# Mutating an antibody Fv against arginyl-tRNA synthetase

The target is arginyl-tRNA synthetase from Bacillota, possibly a single domain of it.

Target sequence: MDTKRTIAERIQTIVPELDQEQIVNLLEIPKNSDMGDLAFPAFSLARILRKAPQMIAADIAEKLDKTGFEKIEAVGPYINFFLDKKASLLMF

Starting Fv, numbered sequentially along each chain: VH: DVQLQESGPSLVKPSQTLSLTCSVTGDSITSDSWSWIRKFPGNRLEYMGFVSSIGVTNYNPSLKSRISITRDTSKNQYYLDLNSVTTEDTATYYCANSGLDYWGQGTLVTVSA VL: DIVLTQSPATLSVTPGNSVSLSCRASQSVEDLLHWYQQKSHESPRLLIKYADELNSGIPSRFSGSGSGTDFTLSINSVETEDFGMYFCQQDYGSVITFGGGTKLEIK

Folding the sequences together gives this model.
Amino acid sequence: MDTKRTIAERIQTIVPELDQEQIVNLLEIPKNSDMGDLAFPAFSLARILRKAPQMIAADIAEKLDKTGFEKIEAVGPYINFFLDKKASLLMF
Amino acid sequence: DVQLQESGPSLVKPSQTLSLTCSVTGDSITSDSWSWIRKFPGNRLEYMGFVSSIGVTNYNPSLKSRISITRDTSKNQYYLDLNSVTTEDTATYYCANSGLDYWGQGTLVTVSA
Amino acid sequence: DIVLTQSPATLSVTPGNSVSLSCRASQSVEDLLHWYQQKSHESPRLLIKYADELNSGIPSRFSGSGSGTDFTLSINSVETEDFGMYFCQQDYGSVITFGGGTKLEIK
Repeated sequence: MDTKRTIAERIQTIVPELDQEQIVNLLEIPKNSDMGDLAFPAFSLARILRKAPQMIAADIAEKLDKTGFEKIEAVGPYINFFLDKKASLLMF
Repeated sequence: DVQLQESGPSLVKPSQTLSLTCSVTGDSITSDSWSWIRKFPGNRLEYMGFVSSIGVTNYNPSLKSRISITRDTSKNQYYLDLNSVTTEDTATYYCANSGLDYWGQGTLVTVSA
Repeated sequence: DIVLTQSPATLSVTPGNSVSLSCRASQSVEDLLHWYQQKSHESPRLLIKYADELNSGIPSRFSGSGSGTDFTLSINSVETEDFGMYFCQQDYGSVITFGGGTKLEIK
């Protein structure tokens, strides 16, 4: 199962209003590598969840199952995913 | 429906910690995220930070490590601590919900020697 | 931080006339721009959310428009109860910020 689909499954458990394909399509590659390997933009959920995007990002990042990631952290309206570097090297 | 009420001292001396309480009624603080905002003399508003429904905090970088937002779910309250205050921290302090559509009345805190 | 610049700083109007208040963002905030009214001795009151959505209980003489960087709050036929401060606020960026405000006063 690829990393985007893994993230999509875990996010959908928290936000069932989105299907996994919508979540996969929203995932981005951050411009700055210090912001992780993948990012999810919580501002796309603001109207659905009726919360400020940074509050949405904070809640989801804390609730997410972090198994298989070095870390998952919220920065403003983004949830940033840091792949385990050892696991990533093995996948090459 | 949801009501918020700020409480705490109205006068704080420079270098001390400003400590405020927000009491929430009509909803559990575990069902939303909760904010602190302040309004300076001259009508400038500054968002200070929040504590999430699950206890995660996020702070305005302009406050650096001076700010702490905590909560007590058994009392349905959340708190602001602002360390090492100066006269520039004189403001009206508000608590508010995540949507910033429910606000407390505000409490004026003056920092003066 | 995303800077919100409101203009004019003060707007004098005769009740019954219509006005428009401007908010300009230093970078796109999409439609995550909200408008508040604050009267003397009161807390801020949410008027418009998401640029153009009227908040529950707000009179229909208030409306909002814009997206990206340029936003307008319009008040059709200003009433005496409308005088006070008006603020825009964005929650698109990593830090929530407010505009400097426009004071609406009687001419």

All structures and effects on binding described here are a model's predictions, not measurements.

## Candidate 1

Light-chain Y92H + S94N altered CDR-L3, where Tyr92 rested on target Phe43 and Ser94 grazed target Gln54, Gly76 and Pro77. The pair ranked better and became the parent sequence.

His92 kept the Phe43 contact, and Asn94 settled against Gly76. Light-chain Asp91 and Gly93 gained backbone hydrogen bonds to Gln54, and light-chain Glu53 a salt bridge to target Arg47. The loop may have seated better, though neither mutation can be credited alone.

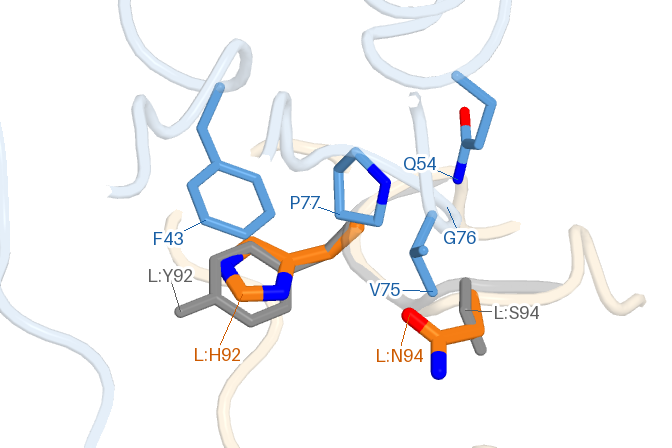
Light-chain Y92H + S94N near target Phe43, Gln54 and Gly76, with old side chains gray, new ones orange and target residues blue. Dashes in these pictures mark polar contacts in a single prediction; the text goes by what most predictions agree on, which may be fewer bonds.

## Candidate 2

Heavy-chain I54V came with light-chain E30V + Y50F. Ile54 in CDR-H2 lay against target Asp59, Glu62 and Lys63, while Glu30 in CDR-L1 brushed target Phe43. Tyr50 in CDR-L2 covered target Ala46, Arg47 and Arg50, hydrogen-bonding to the Ala46 backbone. The combination was a predicted gain and was carried forward.

Val54 kept the same neighbors, Val30 made no lasting contact, and Phe50 retained the packing without the bond to Ala46. Light-chain Asp52 lost its salt bridge to Arg47, and light-chain Leu32 its contact with target Pro53. These changes do not explain the gain.

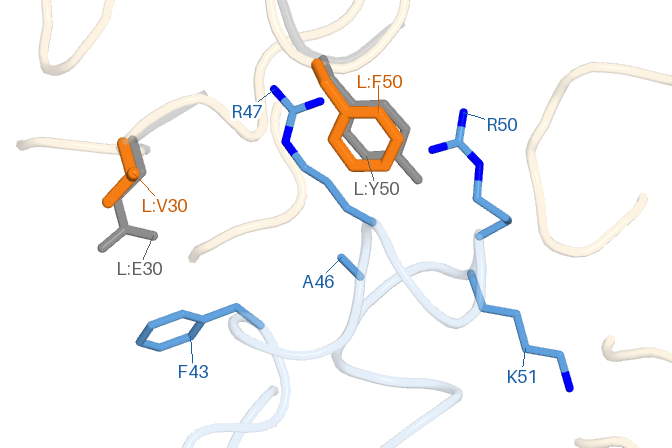
Light-chain E30V + Y50F beside target Phe43, Ala46, Arg47 and Arg50.

## Candidate 3

Light-chain L32F replaced a CDR-L1 leucine that now touched only target Phe43. It was predicted to stabilize the complex and joined the parent sequence.

Phe32 spanned target Phe43, Ala46 and Pro53. The broader ring probably covered this nonpolar patch more fully, outweighing the lost salt bridge between light-chain Glu53 and target Arg50.

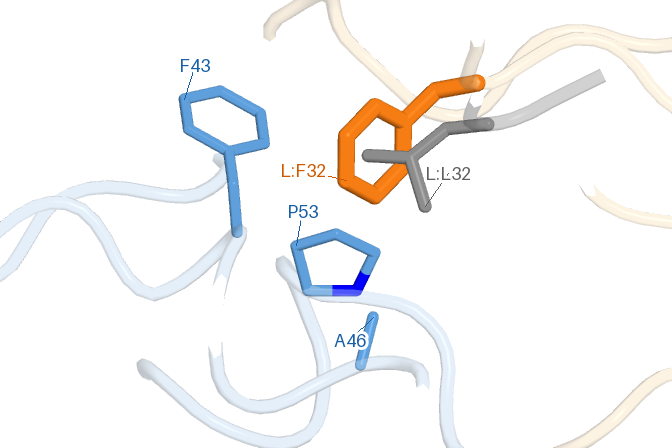
Light-chain L32F with target Phe43, Ala46 and Pro53.

## Candidate 4

Heavy-chain F50W was combined with light-chain D31N + E53G. Heavy-chain Phe50 in CDR-H2 sat on target Gln54, Met55 and Ala58, and both acidic residues formed salt bridges to target Arg47. This candidate scored below the parent sequence.

Trp50 kept the packing and added a hydrogen bond to Gln54, but both salt bridges vanished. Leaving Arg47 without its acidic partners is a plausible cause, although the tryptophan may have contributed.

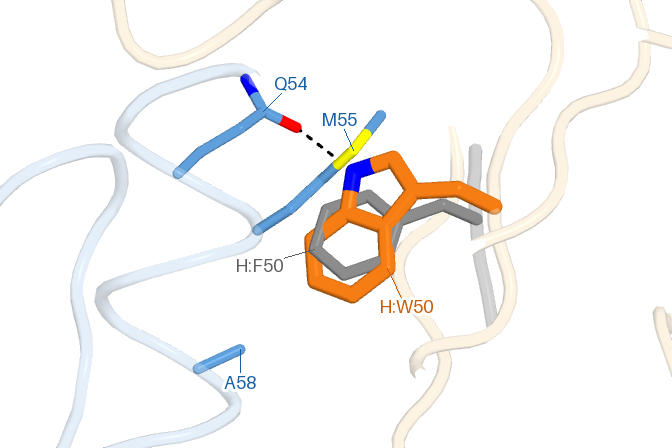
Heavy-chain F50W with target Gln54, Met55 and Ala58.

## Candidate 5

Light-chain I96V shortened a CDR-L3 side chain that leaned on target Gln54. The result was a predicted loss.

Valine, one carbon smaller, scarcely reached Gln54, suggesting that the position needs enough length to pack there.

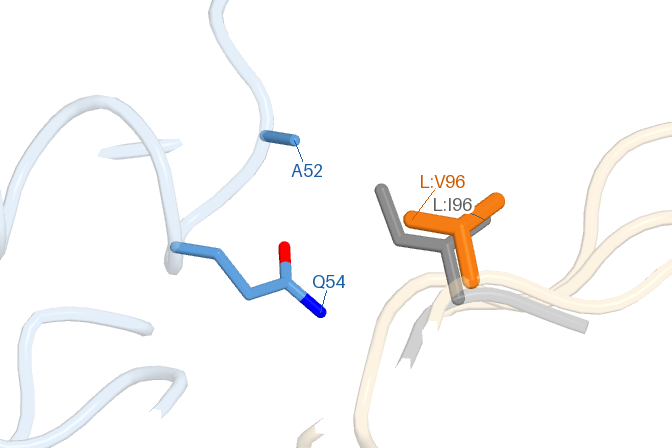
Light-chain I96V near target Ala52 and Gln54.

## Candidate 6

Light-chain F50Y restored the hydroxyl to the ring lying over target Ala46 and Arg47. The ranking hardly moved, and phenylalanine stayed.

Tyr50 recovered its hydrogen bond to the Ala46 backbone. That bond may only have repaid the cost of taking the hydroxyl out of water.

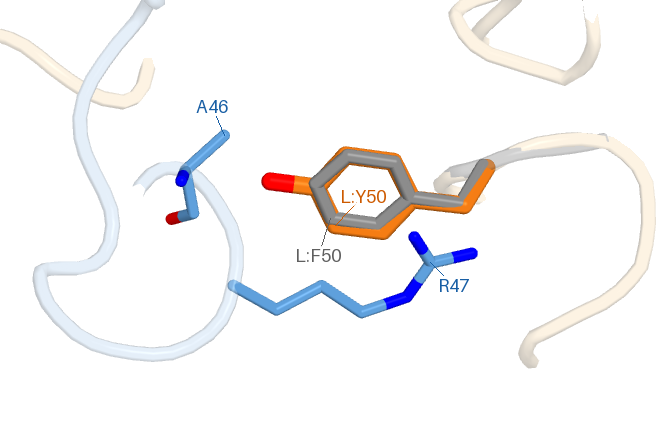
Light-chain F50Y with target Ala46 and Arg47.

## Candidate 7

Heavy-chain V54S put a polar residue where valine met target Asp59, Glu62 and Lys63. It scored level with the parent sequence and was not adopted.

Ser54 still touched Glu62 and hydrogen-bonded to Asp59 through both side chain and backbone. On this charged helix face, polar bonds apparently made up for lost packing.

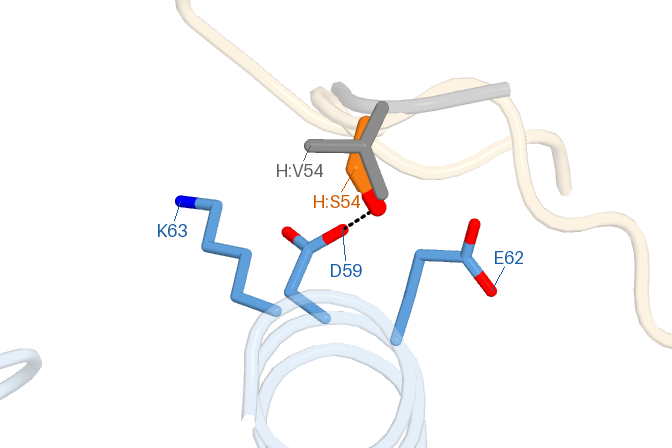
Heavy-chain V54S against target Asp59, Glu62 and Lys63.

## Candidate 8

Heavy-chain S53R replaced a CDR-H2 serine that hydrogen-bonded to target Asp59. By the model, this variant was far less likely to bind.

Arg53 formed a salt bridge with Asp59 but also came close to target Lys51 and Lys63. Repulsion from those lysines probably outweighed the new pairing.

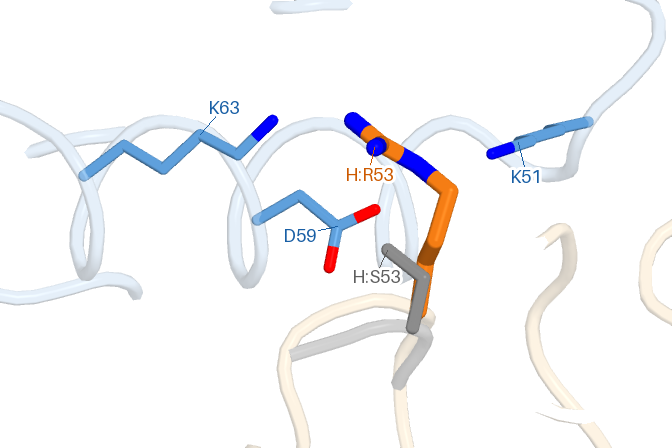
Heavy-chain S53R with target Lys51, Asp59 and Lys63.

## Candidate 9

Light-chain G93L added a side chain in CDR-L3, where the glycine backbone hydrogen-bonded to target Gln54. It ranked far worse.

Leu93 reached target Pro77 but lost that bond. Light-chain Asn94 left target Gly76 and bonded to Gln54, while light-chain Ile96 came off Gln54. The added bulk, or the loss of glycine's backbone freedom, likely rearranged the loop.

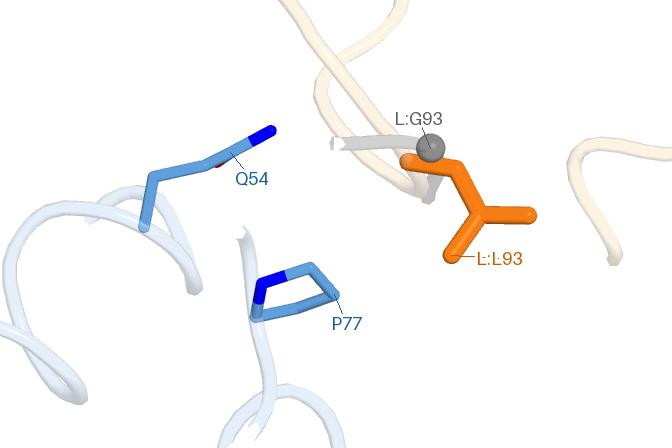
Light-chain G93L with target Gln54 and Pro77.

## Candidate 10

Heavy-chain F50Y added a hydroxyl to the ring contacting target Gln54, Met55 and Ala58. The model predicted that this would destabilize the complex.

Tyr50 held only Met55, and light-chain Asp91 and Gly93 lost their backbone bonds to Gln54. The hydroxyl seems to have fitted poorly where both chains converge on that glutamine.

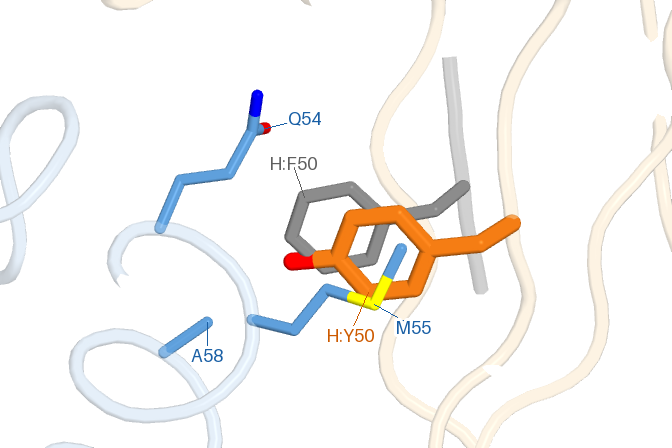
Heavy-chain F50Y with target Gln54, Met55 and Ala58.

## Candidate 11

Light-chain D91Q changed a CDR-L3 residue that touched target Ala52 and Pro53 and bonded through its backbone to target Gln54. Predicted binding was about the same, so aspartate remained.

Gln91 gave up Pro53 but kept the rest, suggesting that the negative charge mattered little.

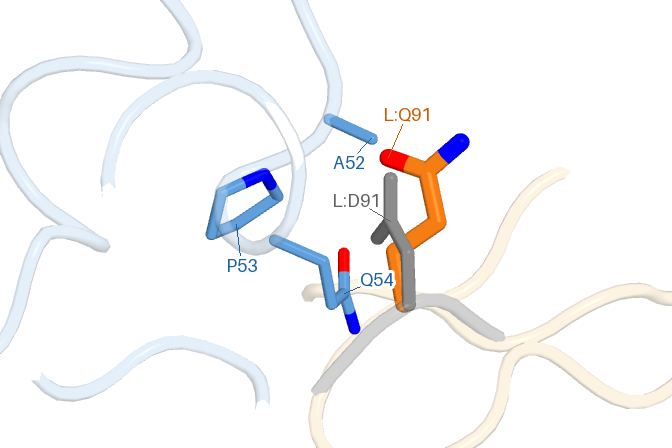
Light-chain D91Q beside target Ala52, Pro53 and Gln54.

## Candidate 12

Heavy-chain F50L accompanied light-chain F32T + D91H. Heavy-chain Phe50 had covered target Gln54, Met55 and Ala58; Phe32 had covered target Phe43, Ala46 and Pro53; and Asp91 had met target Ala52, Pro53 and Gln54. Together they gave a large predicted loss.

The model could not place the antibody reliably, so no new contacts could be read. Removing two interface rings was a likely cause, but this candidate could not apportion the blame.

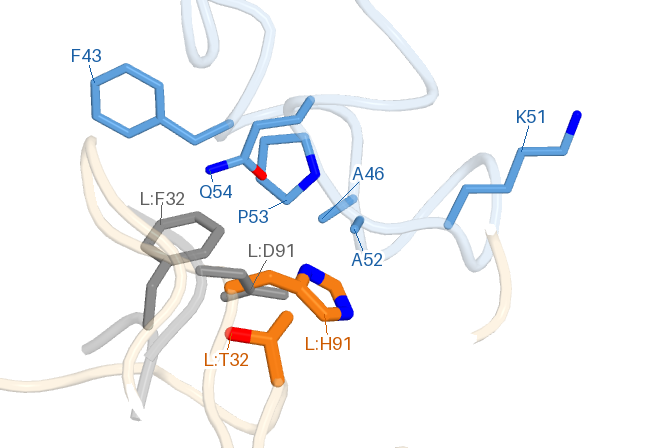
Light-chain F32T + D91H near target Phe43, Ala46, Ala52, Pro53 and Gln54.

## Candidate 13

Light-chain F50D exchanged the ring over target Ala46 and Arg47 for a carboxylate. It scored far below the parent sequence.

Asp50 only skimmed Arg47, and light-chain Glu53 switched its salt bridge from Arg47 to target Arg50. Since phenylalanine and tyrosine both served here, the site appears to need a broad packing surface more than another charge.

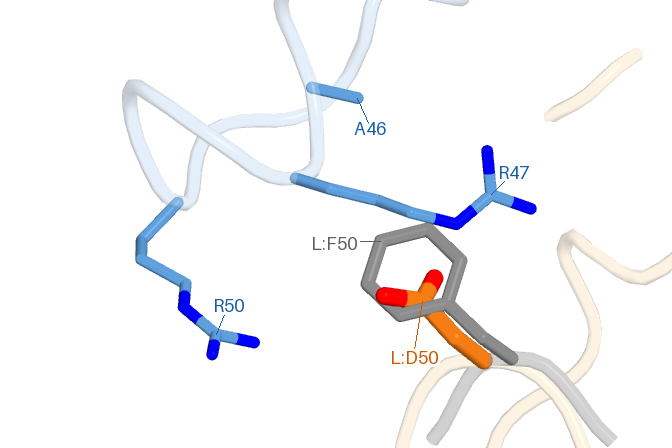
Light-chain F50D with target Ala46, Arg47 and Arg50.

## Candidate 14

Heavy-chain F50L, this time alone, removed the ring from target Gln54, Met55 and Ala58. The variant ranked far worse.

Again the docking was uncertain, so this mutation was enough to reproduce the setback of candidate 12. Leucine probably could not supply phenylalanine's flat surface.

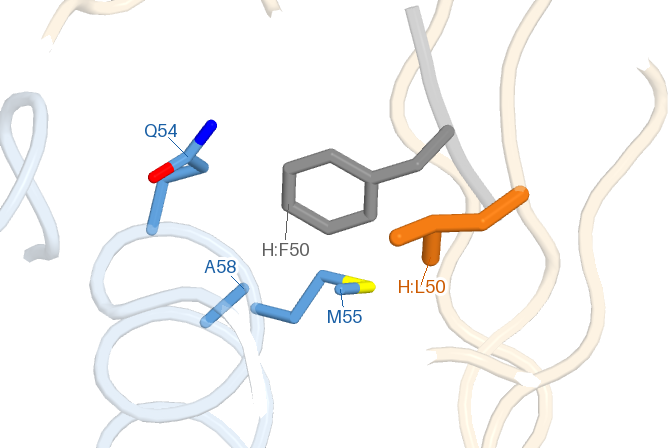
Heavy-chain F50L with target Gln54, Met55 and Ala58.

## Candidate 15

Heavy-chain D32N + S98F + G99D altered CDR-H1 and CDR-H3. Ser98 lay against target Lys51, Asp32 just reached that lysine, and Gly99 grazed target Arg50. The model judged this variant much less likely to bind.

No dependable binding geometry emerged. Larger side chains may have crowded the short CDR-H3 against the target loop, but the mutations were not tested separately.

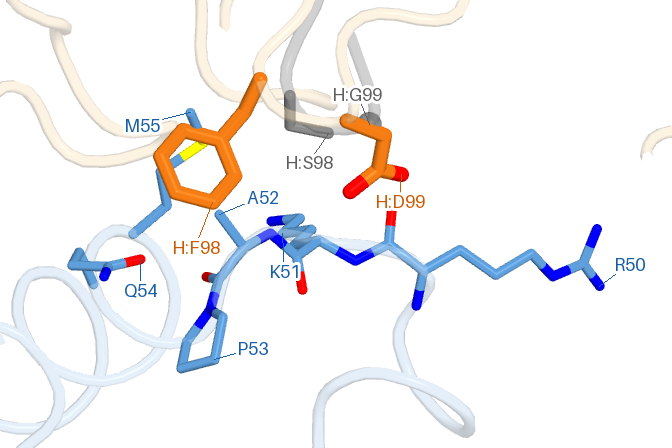
Heavy-chain S98F + G99D, laid onto the parent sequence's pose, near target Arg50 through Met55.

## Candidate 16

Light-chain H92W enlarged the ring touching target Phe43. A large predicted loss followed.

Trp92 contacted both Phe43 and target Arg47, but the pose shifted and light-chain Phe32 came off Phe43. The indole probably displaced a useful neighbor.

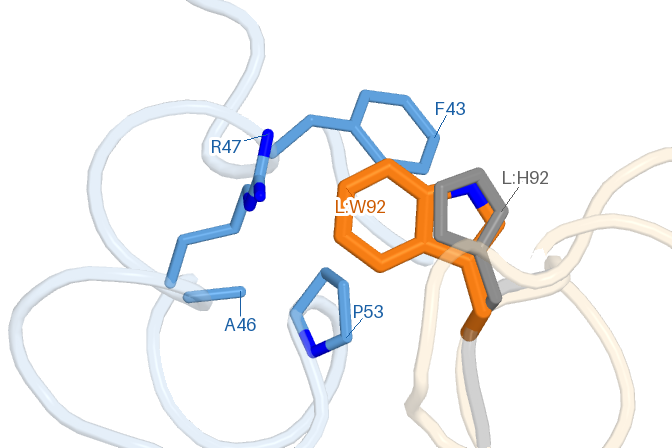
Light-chain H92W, with the old binder laid onto the new pose, near target Phe43, Ala46, Arg47 and Pro53.

## Candidate 17

Heavy-chain S98G removed the CDR-H3 side chain that rested on target Lys51. It scored above the parent sequence and was kept.

Gly98 formed a backbone-to-backbone hydrogen bond with target Ala52. Glycine presumably let the two loops approach more closely, consistent with the crowding suspected in candidate 15.

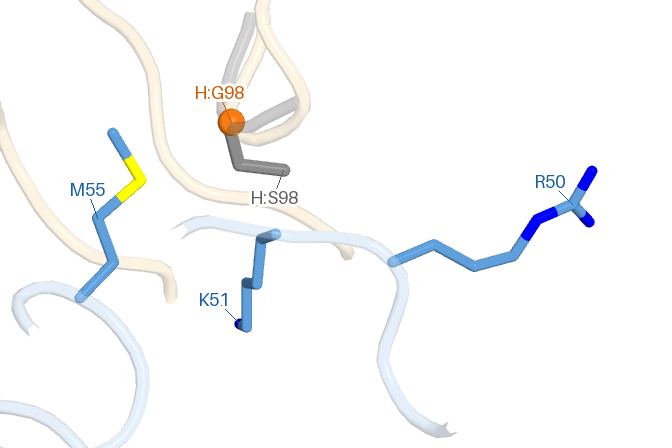
Heavy-chain S98G near target Arg50, Lys51 and Met55.

## Candidate 18

Light-chain I96L moved the branch point of the side chain against target Gln54. There was no clear predicted change, and isoleucine was retained.

Leu96 preserved the contact that valine had largely lost, so reach seemed to matter more than branching.

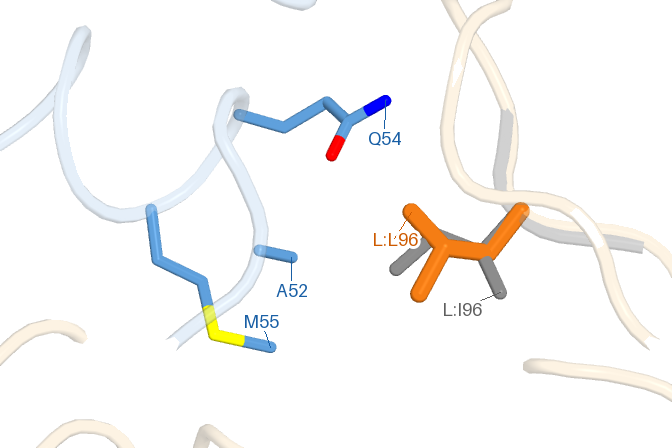
Light-chain I96L near target Ala52, Gln54 and Met55.

## The resulting design

Candidate 17 was the best overall, ranking far better than the start with a confidently predicted interface. It carried heavy-chain I54V + S98G and light-chain E30V + L32F + Y50F + Y92H + S94N.

Final sequence: VH: DVQLQESGPSLVKPSQTLSLTCSVTGDSITSDSWSWIRKFPGNRLEYMGFVSSVGVTNYNPSLKSRISITRDTSKNQYYLDLNSVTTEDTATYYCANGGLDYWGQGTLVTVSA VL: DIVLTQSPATLSVTPGNSVSLSCRASQSVVDFLHWYQQKSHESPRLLIKFADELNSGIPSRFSGSGSGTDFTLSINSVETEDFGMYFCQQDHGNVITFGGGTKLEIK

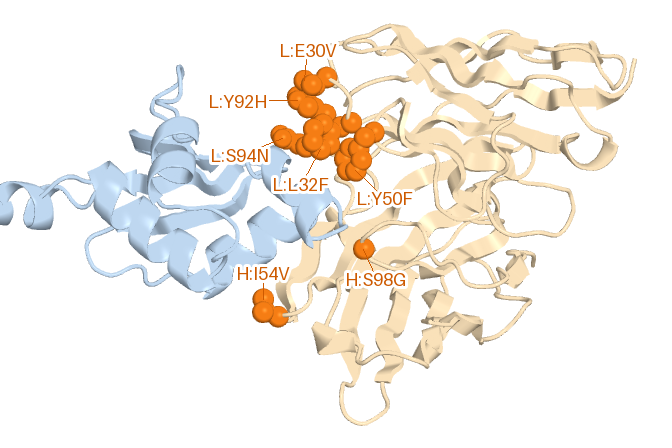
The final complex, with the target pale blue, the binder pale orange and mutated side chains as orange spheres.

## What this target wants from a binder

The predictions favor aromatic rings at three positions: heavy-chain Phe50 on target Gln54, Met55 and Ala58; light-chain Phe32 on target Phe43, Ala46 and Pro53; and light-chain Phe50 or Tyr50 on target Ala46 and Arg47. Light-chain 96 needs the reach of isoleucine or leucine.

They also favor glycine at heavy-chain 98 and light-chain 93, whose backbones bond to target Ala52 and Gln54. Heavy-chain Ser52 and Ser53 suit target Asp59, and light-chain Asp31 and Glu53 are probably worth keeping opposite target Arg47. Heavy-chain 54 accepts valine or serine, and light-chain 91 aspartate or glutamine.

By the model, the things to avoid are leucine or tyrosine at heavy-chain 50, aspartate at light-chain 50, arginine at heavy-chain 53 near the target's lysines, and extra bulk at light-chain 92 or 93. A new contact tended not to help when it displaced an existing one.